# Tuning an antibody Fv against Cmr5

The target is Cmr5, a bacterial protein associated with type III-B CRISPR systems. Its site combines a helical face, where hydrophobic residues lie among charged ones, with short strands and an acidic loop.

Target sequence: MSILGRQRTTRDKAELHRVVMPFLLAMYQEFKDFSKKKPDAALAKNKMGVANRLLEKCRAVLESEASLQFLDLLDEDDVPQNSDVILMLSQYVAAMEQFKETYYGWDGDEDTWFVSD

Starting Fv: VH: QVQLQQSGPRLVRPSQTLSLTCAISGDSAPGTIVIYSWIRQSPSRGLEWLGRTYGNNIWINDYAVSVKSRITVNPDTSRNQFTLQLNSVTPEDTALYYCAREEKTLENPFGLGFQYWGQGTLVTVSS VL: QSALTQPASVSGSPGQSITISCTGTSSKVRNLNRVNWYQQHPDKAPKVLLYEVSKRPSGVSSRFSGSKSGNTASLTISGLQAEDQADYHCSSIDSSQRNVFGGGTKLTVL

Computed backbone of the complex, before any changes:
Amino acid sequence: MSILGRQRTTRDKAELHRVVMPFLLAMYQEFKDFSKKKPDAALAKNKMGVANRLLEKCRAVLESEASLQFLDLLDEDDVPQNSDVILMLSQYVAAMEQFKETYYGWDGDEDTWFVSD
Amino acid sequence: QVQLQQSGPRLVRPSQTLSLTCAISGDSAPGTIVIYSWIRQSPSRGLEWLGRTYGNNIWINDYAVSVKSRITVNPDTSRNQFTLQLNSVTPEDTALYYCAREEKTLENPFGLGFQYWGQGTLVTVSS
Amino acid sequence: QSALTQPASVSGSPGQSITISCTGTSSKVRNLNRVNWYQQHPDKAPKVLLYEVSKRPSGVSSRFSGSKSGNTASLTISGLQAEDQADYHCSSIDSSQRNVFGGGTKLTVL
């Protein structure tokens, strides 16, 4: 795709993406490791709050993306199994990876974020 | 309580590899992403960010365009340190080298910049 | 050459206010909402004065303030004191999220 037709995001969303992605990947790995030990365990309510705060940051990055309509927060009134949380986190990881694929690339000189400010 | 202590040679010959080590003491709070950078300073170029590393199981490295073909930043979590390797040095690499640390959290995802610095190592590249 | 331009030097007398500018000169460094300022005394490492244009870390005097207009961020030091004599550096990130420093400004207190 030529630079003239490239879709653009904001610089703040690109920076937020960089900051949040390591937290998201770390949480995803933590839940995969925990699920190996206790696959049927319910997620503690205080862990849901921490996870949702992270997911809110992901949603802020993705607020203009079509994938957002398929990305949920954890419902405090409906305690999920660890396997459900892992699936949901994998969907956020995929959406965040697609965000970078959409807005980051070669500009003719270097790899960069395509931003409009 | 976080402190960064640098070590490494002060004289390196042209075409050789400059290697510096930054040892870290002090703990980070849980939920903190810690980012380690190398920054150098010379009269002609001022402060110049060279690259960074951060992560835990998978380390992410980003390097300045000017040095990316020659630089490696390596974490060594078992020794609580990280290193700079800059290959094929020339006299233009003569500078005061600093290691530095940034901290980011979900509450402050952009951080406060480089809050912690090593003491600096003046490296001269000459024959 | 850095994409952030600072004056090479500024001076002022005790009690006065001075301002140091930091201007983005490249399309890759236009979001100045992430400008940090550092103070560096001779033979010392830099110290964070301001982050995100105008925010002060704990322990930094309210005499240091920051602002921006267009592509220029400014550091203002009010009530200038002898110990403010130092080098001052601005920094930001570019569109590839690399750190960029300005060339630095030497402040002389007369």

All structures and binding effects described here are computed, not measured. H: and L: mark the binder's heavy and light chains, each numbered sequentially; residues without a prefix are the target's. Each step is compared with the reference, the best design so far.

## Step 1

H:Pro109 in CDR-H3 rests against Leu16 and Val19. L:Gln97 in CDR-L3 hydrogen-bonds to Glu15 and the Ala14 backbone and touches Arg18 and Trp113. What happens with phenylalanine in place of H:Pro109 and asparagine in place of L:Gln97?

Result: Predicted affinity is far lower, and no reliable pose emerges. Added bulk or shortened reach could be responsible.

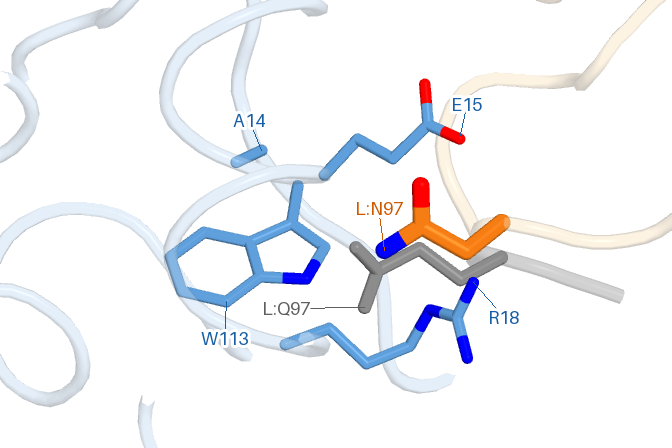
Asparagine (orange) in place of L:Gln97 (gray), with the target's Ala14, Glu15, Arg18 and Trp113 (blue). Throughout, dashed lines are the polar contacts of just the one model drawn; only those that persist from model to model count as bonds in the text.

## Step 2

L:Asn31 in CDR-L1 grazes Arg11 and Asp117. What does serine do in its place?

Result: The swap is predicted to be tolerated, but is not kept. Serine touches Asp117 and its backbone hydrogen-bonds to Arg11, apparently adding little.

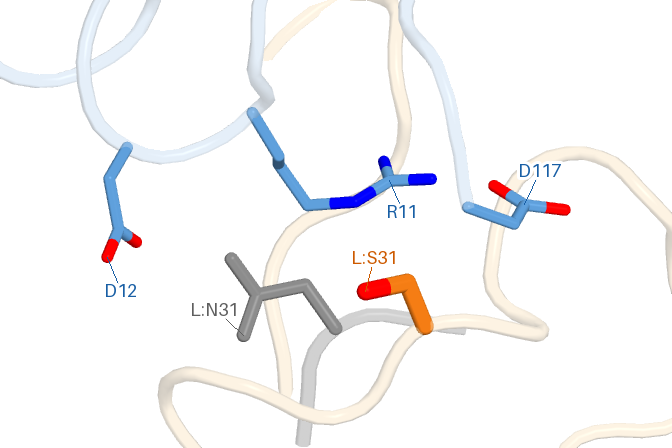
Serine in place of L:Asn31, with Arg11, Asp12 and Asp117.

## Step 3

L:Arg34 forms a salt bridge with Asp12, L:Ile93 touches Glu15, and L:Ser96 hydrogen-bonds to Thr112 and the Asp111 backbone. What follows from glycine, proline and arginine in their respective places?

Result: The modelled interaction gets much weaker, leaving the binder's placement uncertain. Removing a salt bridge or distorting CDR-L3 might contribute.

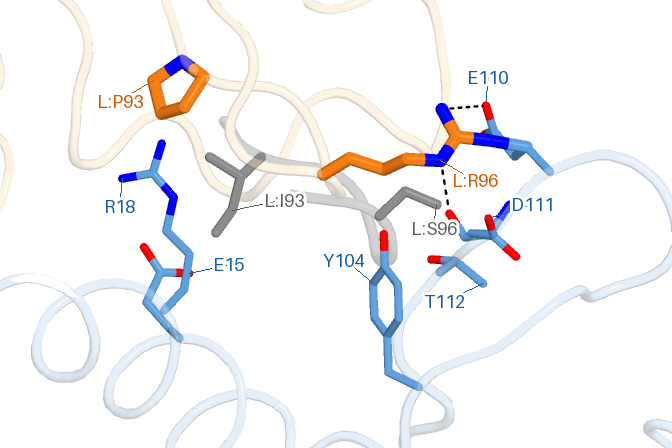
Arginine in place of L:Ser96 and proline in place of L:Ile93, with Glu15, Asp111 and Thr112.

## Step 4

L:Val29 in CDR-L1 only brushes Arg11. How does tryptophan fare in its place?

Result: It is predicted to impair binding severely. With no dependable pose, contacts offer no explanation; the large ring may disturb the loop.

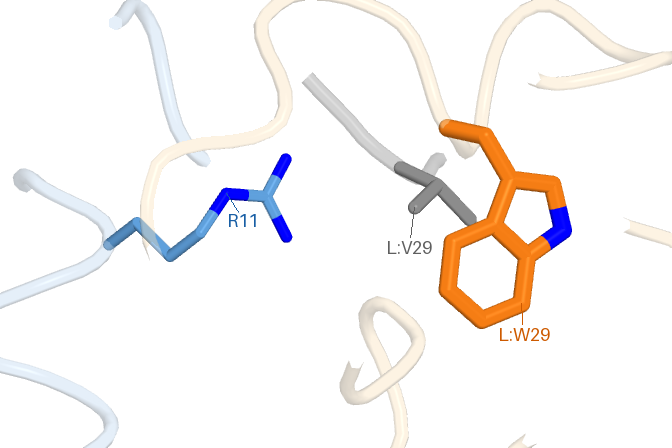
Tryptophan in place of L:Val29, with Arg11.

## Step 5

H:Gly31 skims Phe23, H:Asn56 skims Ala26, and H:Leu106 in CDR-H3 lies against Phe23 and Leu54. What about isoleucine, glutamate and arginine in their respective places?

Result: The variant scores far below the reference and finds no convincing pose. Arginine plausibly suits the hydrophobic patch poorly, though any of the swaps could contribute.

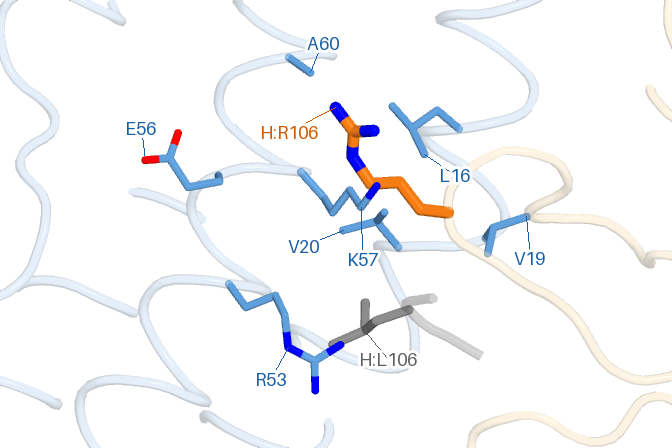
Arginine in place of H:Leu106, laid onto the earlier design's pose, with Val19, Val20, Arg53 and Lys57.

## Step 6

H:Phe110 in CDR-H3 presses against Glu15 and Leu16. What if leucine takes its place?

Result: The swap is predicted to be very damaging, and the pose becomes uncertain. The ring's particular shape seems to matter beyond its hydrophobicity.

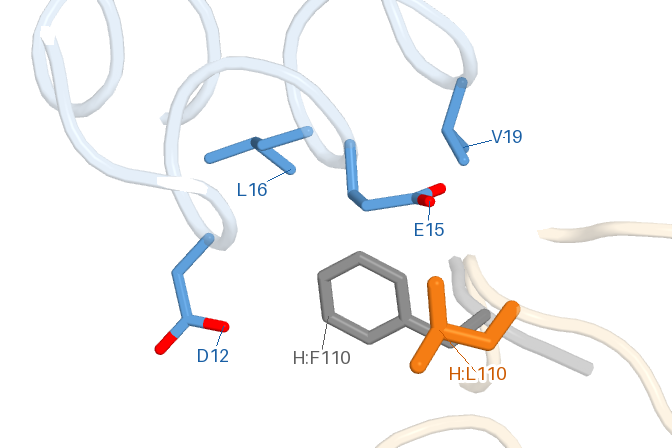
Leucine in place of H:Phe110, with Glu15, Leu16 and Val19.

## Step 7

L:Ser96 in CDR-L3 hydrogen-bonds to Thr112 and the Asp111 backbone. How does glutamate compare in its place?

Result: Predicted affinity is about the same, so the reference stands. Glutamate hydrogen-bonds to Tyr104, and through its backbone to Arg18 and Thr112, while L:Gln97 loses its packing against Trp113. Gains and losses may cancel.

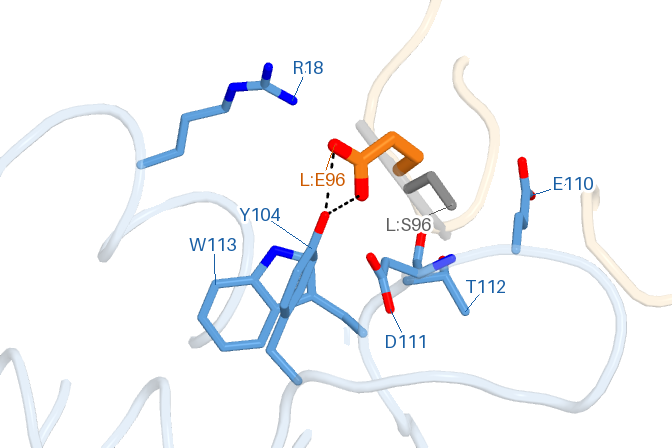
Glutamate in place of L:Ser96, with Arg18, Tyr104 and Thr112.

## Step 8

H:Leu106 contacts Phe23 and Leu54, while H:Phe110 contacts Glu15 and Leu16. What comes of glutamine in place of H:Leu106 and tryptophan in place of H:Phe110?

Result: The pair is predicted to impair binding greatly, with no clear pose. Added polarity, added bulk or both may spoil the fit of CDR-H3.

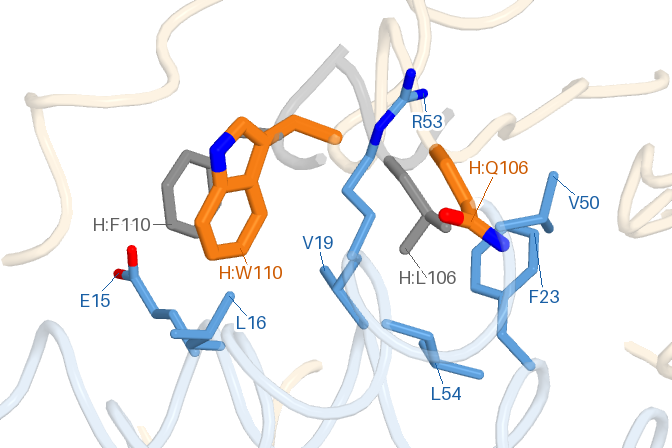
Glutamine in place of H:Leu106 and tryptophan in place of H:Phe110, with Glu15, Leu16, Phe23 and Leu54.

## Step 9

H:Lys104 in CDR-H3 forms a salt bridge with Glu15, touches Val19 and sits near the similarly charged Arg18. What does glutamine do in its place?

Result: Predicted affinity is far higher, and this becomes the reference. Glutamine hydrogen-bonds to the Val19 backbone and meets Phe23, while H:Asn57 gains contacts with Ala26 and Gln29. Relief of repulsion from Arg18, together with these contacts, probably outweighs the losses, which include the lysine's salt bridge and that of L:Arg34 with Asp12.

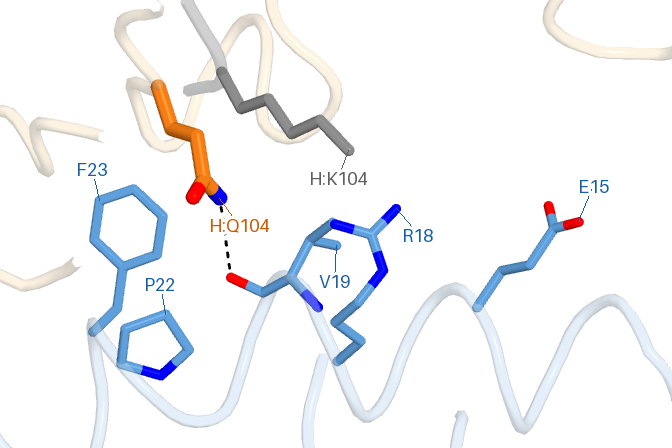
Glutamine in place of H:Lys104, with Glu15, Arg18, Val19 and Phe23.

## Step 10

H:Asn56 grazes Ala26, L:Asn31 grazes Arg11, and L:Ser96 hydrogen-bonds to Asp111 and Thr112. What happens with glycine, leucine and phenylalanine in their respective places?

Result: The design scores far below the reference. It has no trustworthy pose, and no single swap can be blamed.

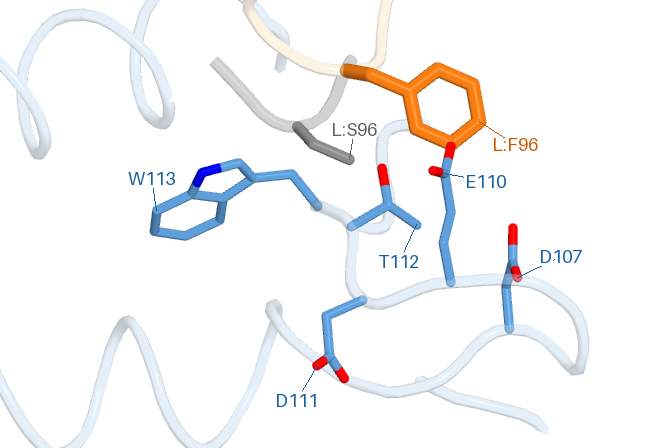
Phenylalanine in place of L:Ser96, with Asp111, Thr112 and Trp113.

## Step 11

What about isoleucine in place of L:Ser96, whose hydroxyl bonds to Thr112 and the Asp111 backbone?

Result: The modelled interaction is essentially unchanged, and serine stays. Isoleucine nestles against Tyr104, Thr112 and Trp113, and several contacts shift elsewhere. Packing appears to compensate for the lost hydrogen bonds.

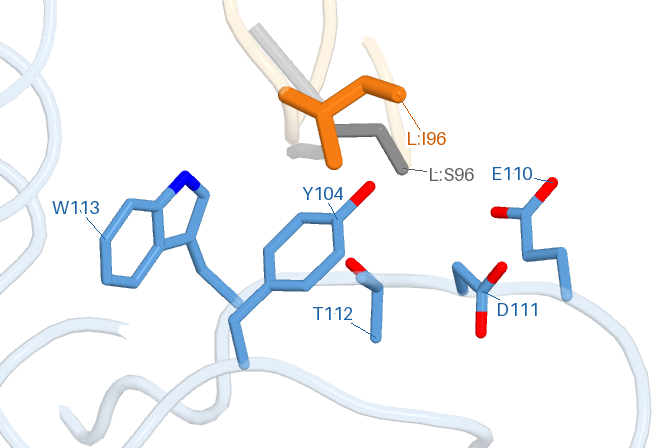
Isoleucine in place of L:Ser96, with Tyr104, Thr112 and Trp113.

## Step 12

H:Arg52 lies near Arg18, L:Asn31 brushes Arg11, and L:Ser95 hydrogen-bonds to Thr112 and Trp113. How do glutamine, tryptophan and aspartate fare in their respective places?

Result: Predicted affinity is lower. H:Gln52 hardly reaches Arg18, and L:Trp31 makes no lasting contact. L:Asp95 keeps the backbone bonds and pairs with Arg11, but the side-chain bond to Thr112 disappears, as does the bond from H:Gln104 to Val19. These losses may outweigh the better charge matching.

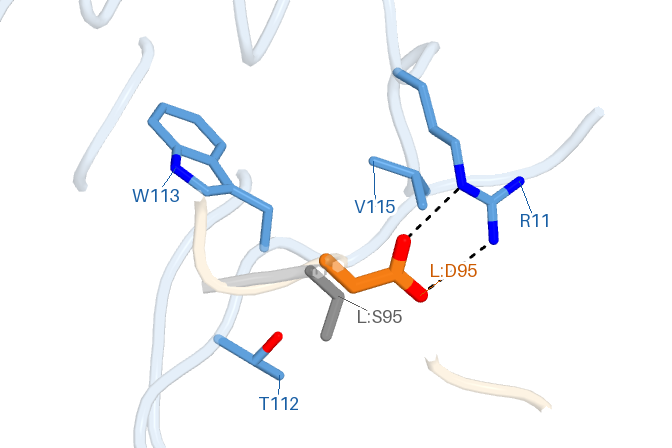
Aspartate in place of L:Ser95, with Arg11, Thr112 and Trp113.

## Step 13

H:Leu106 now rests against Phe23, Leu54 and Lys57. What if asparagine takes its place?

Result: The modelled interaction gets much weaker. Asparagine holds no stable contact, and H:Asn57 loses Ala26. This lone swap suggests that the patch needs a hydrophobic partner, consistent with steps 5 and 8.

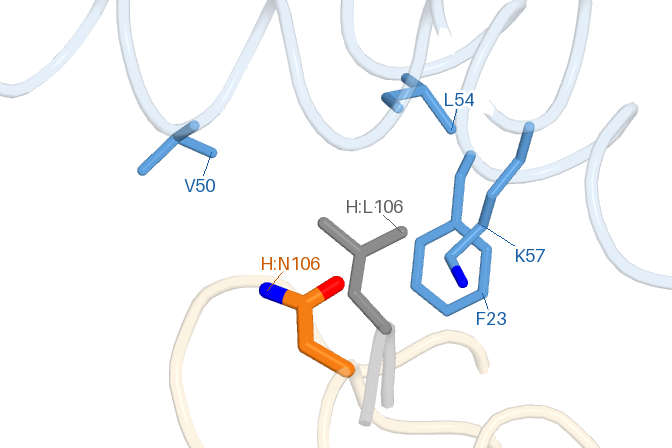
Asparagine in place of H:Leu106, with Phe23, Val50, Leu54 and Lys57.

## Step 14

H:Pro109 touches Val19, while L:Asn99 in CDR-L3 has no regular target contact. What follows from leucine in place of H:Pro109 and tryptophan in place of L:Asn99?

Result: The pair is predicted to improve binding and is carried forward. Leucine reaches Val19, Phe23 and Lys57, although the hydrogen bonds from H:Asn57 to Ala26 and from L:Gln97 to Arg18 are lost. Broader packing is a plausible cause, with leucine perhaps fitting where the phenylalanine of step 1 may not. Tryptophan makes no steady contact but could act indirectly.

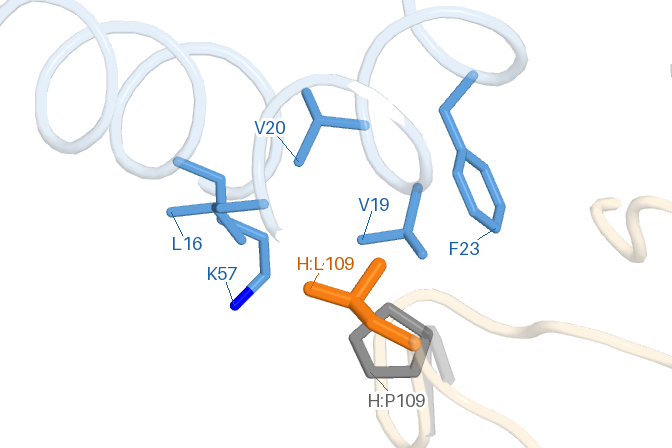
Leucine in place of H:Pro109, with Val19, Phe23 and Lys57.

## Step 15

In CDR-H2, H:Asn56 skims Ala26 and H:Ile58 touches Leu25; L:Arg30 has no consistent target contact. What do glutamine, valine and lysine do in their respective places?

Result: Together they are predicted to be advantageous, giving a new reference. H:Gln56 settles against Ala26, H:Val58 meets Leu25 and Gln29, and H:Asn57 regains its bond to the Ala26 backbone. L:Lys30 only grazes Arg11 and Asp117. A closer CDR-H2 fit may explain the gain, though no swap is tested alone.

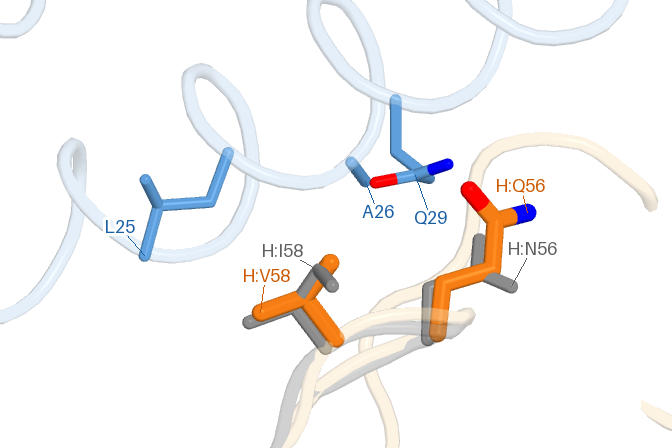
Valine in place of H:Ile58 and glutamine in place of H:Asn56, with Leu25, Ala26 and Gln29.

## What does Cmr5 want from a binder?

The best design combines the swaps of steps 9, 14 and 15. It scores far above the start and has a confidently predicted interface.

Final Fv: VH: QVQLQQSGPRLVRPSQTLSLTCAISGDSAPGTIVIYSWIRQSPSRGLEWLGRTYGQNVWINDYAVSVKSRITVNPDTSRNQFTLQLNSVTPEDTALYYCAREEQTLENLFGLGFQYWGQGTLVTVSS VL: QSALTQPASVSGSPGQSITISCTGTSSKVKNLNRVNWYQQHPDKAPKVLLYEVSKRPSGVSSRFSGSKSGNTASLTISGLQAEDQADYHCSSIDSSQRWVFGGGTKLTVL

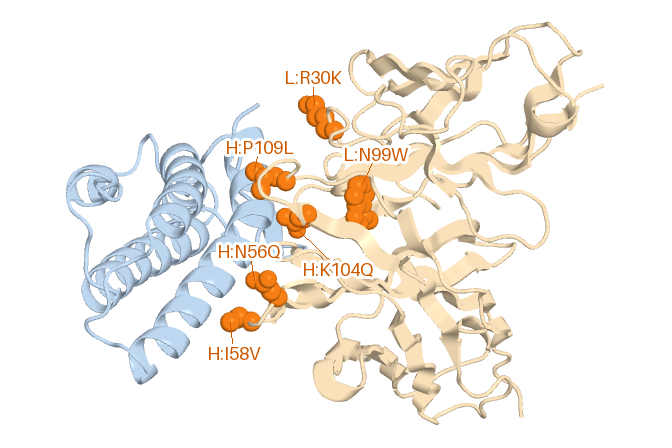
The final complex, with Cmr5 pale blue, the binder pale orange and side chains that differ from the start as orange spheres.

The predictions favor hydrophobic CDR-H3 side chains on the helical face: H:Leu106 against Phe23 and Leu54, H:Phe110 against Glu15 and Val19, and probably H:Leu109 against Val19 and Phe23. Beside Arg18 they prefer neutral H:Gln104 to lysine, even at the cost of a salt bridge.

Around this core, the modelled CDR-H2 covers Pro22, Leu25, Ala26 and Gln29 with nonpolar and amide side chains. H:Glu107 pairs with Arg53, L:Lys28 pairs with Asp107 and Glu110, and L:Ser95 hydrogen-bonds to Thr112 and Trp113. Serine in place of L:Asn31 is tolerated, as is glutamate or isoleucine in place of L:Ser96.

The predictions argue against a polar residue in place of H:Leu106, a change of shape at H:Phe110, and tryptophan in place of L:Val29, even though that valine scarcely meets the target.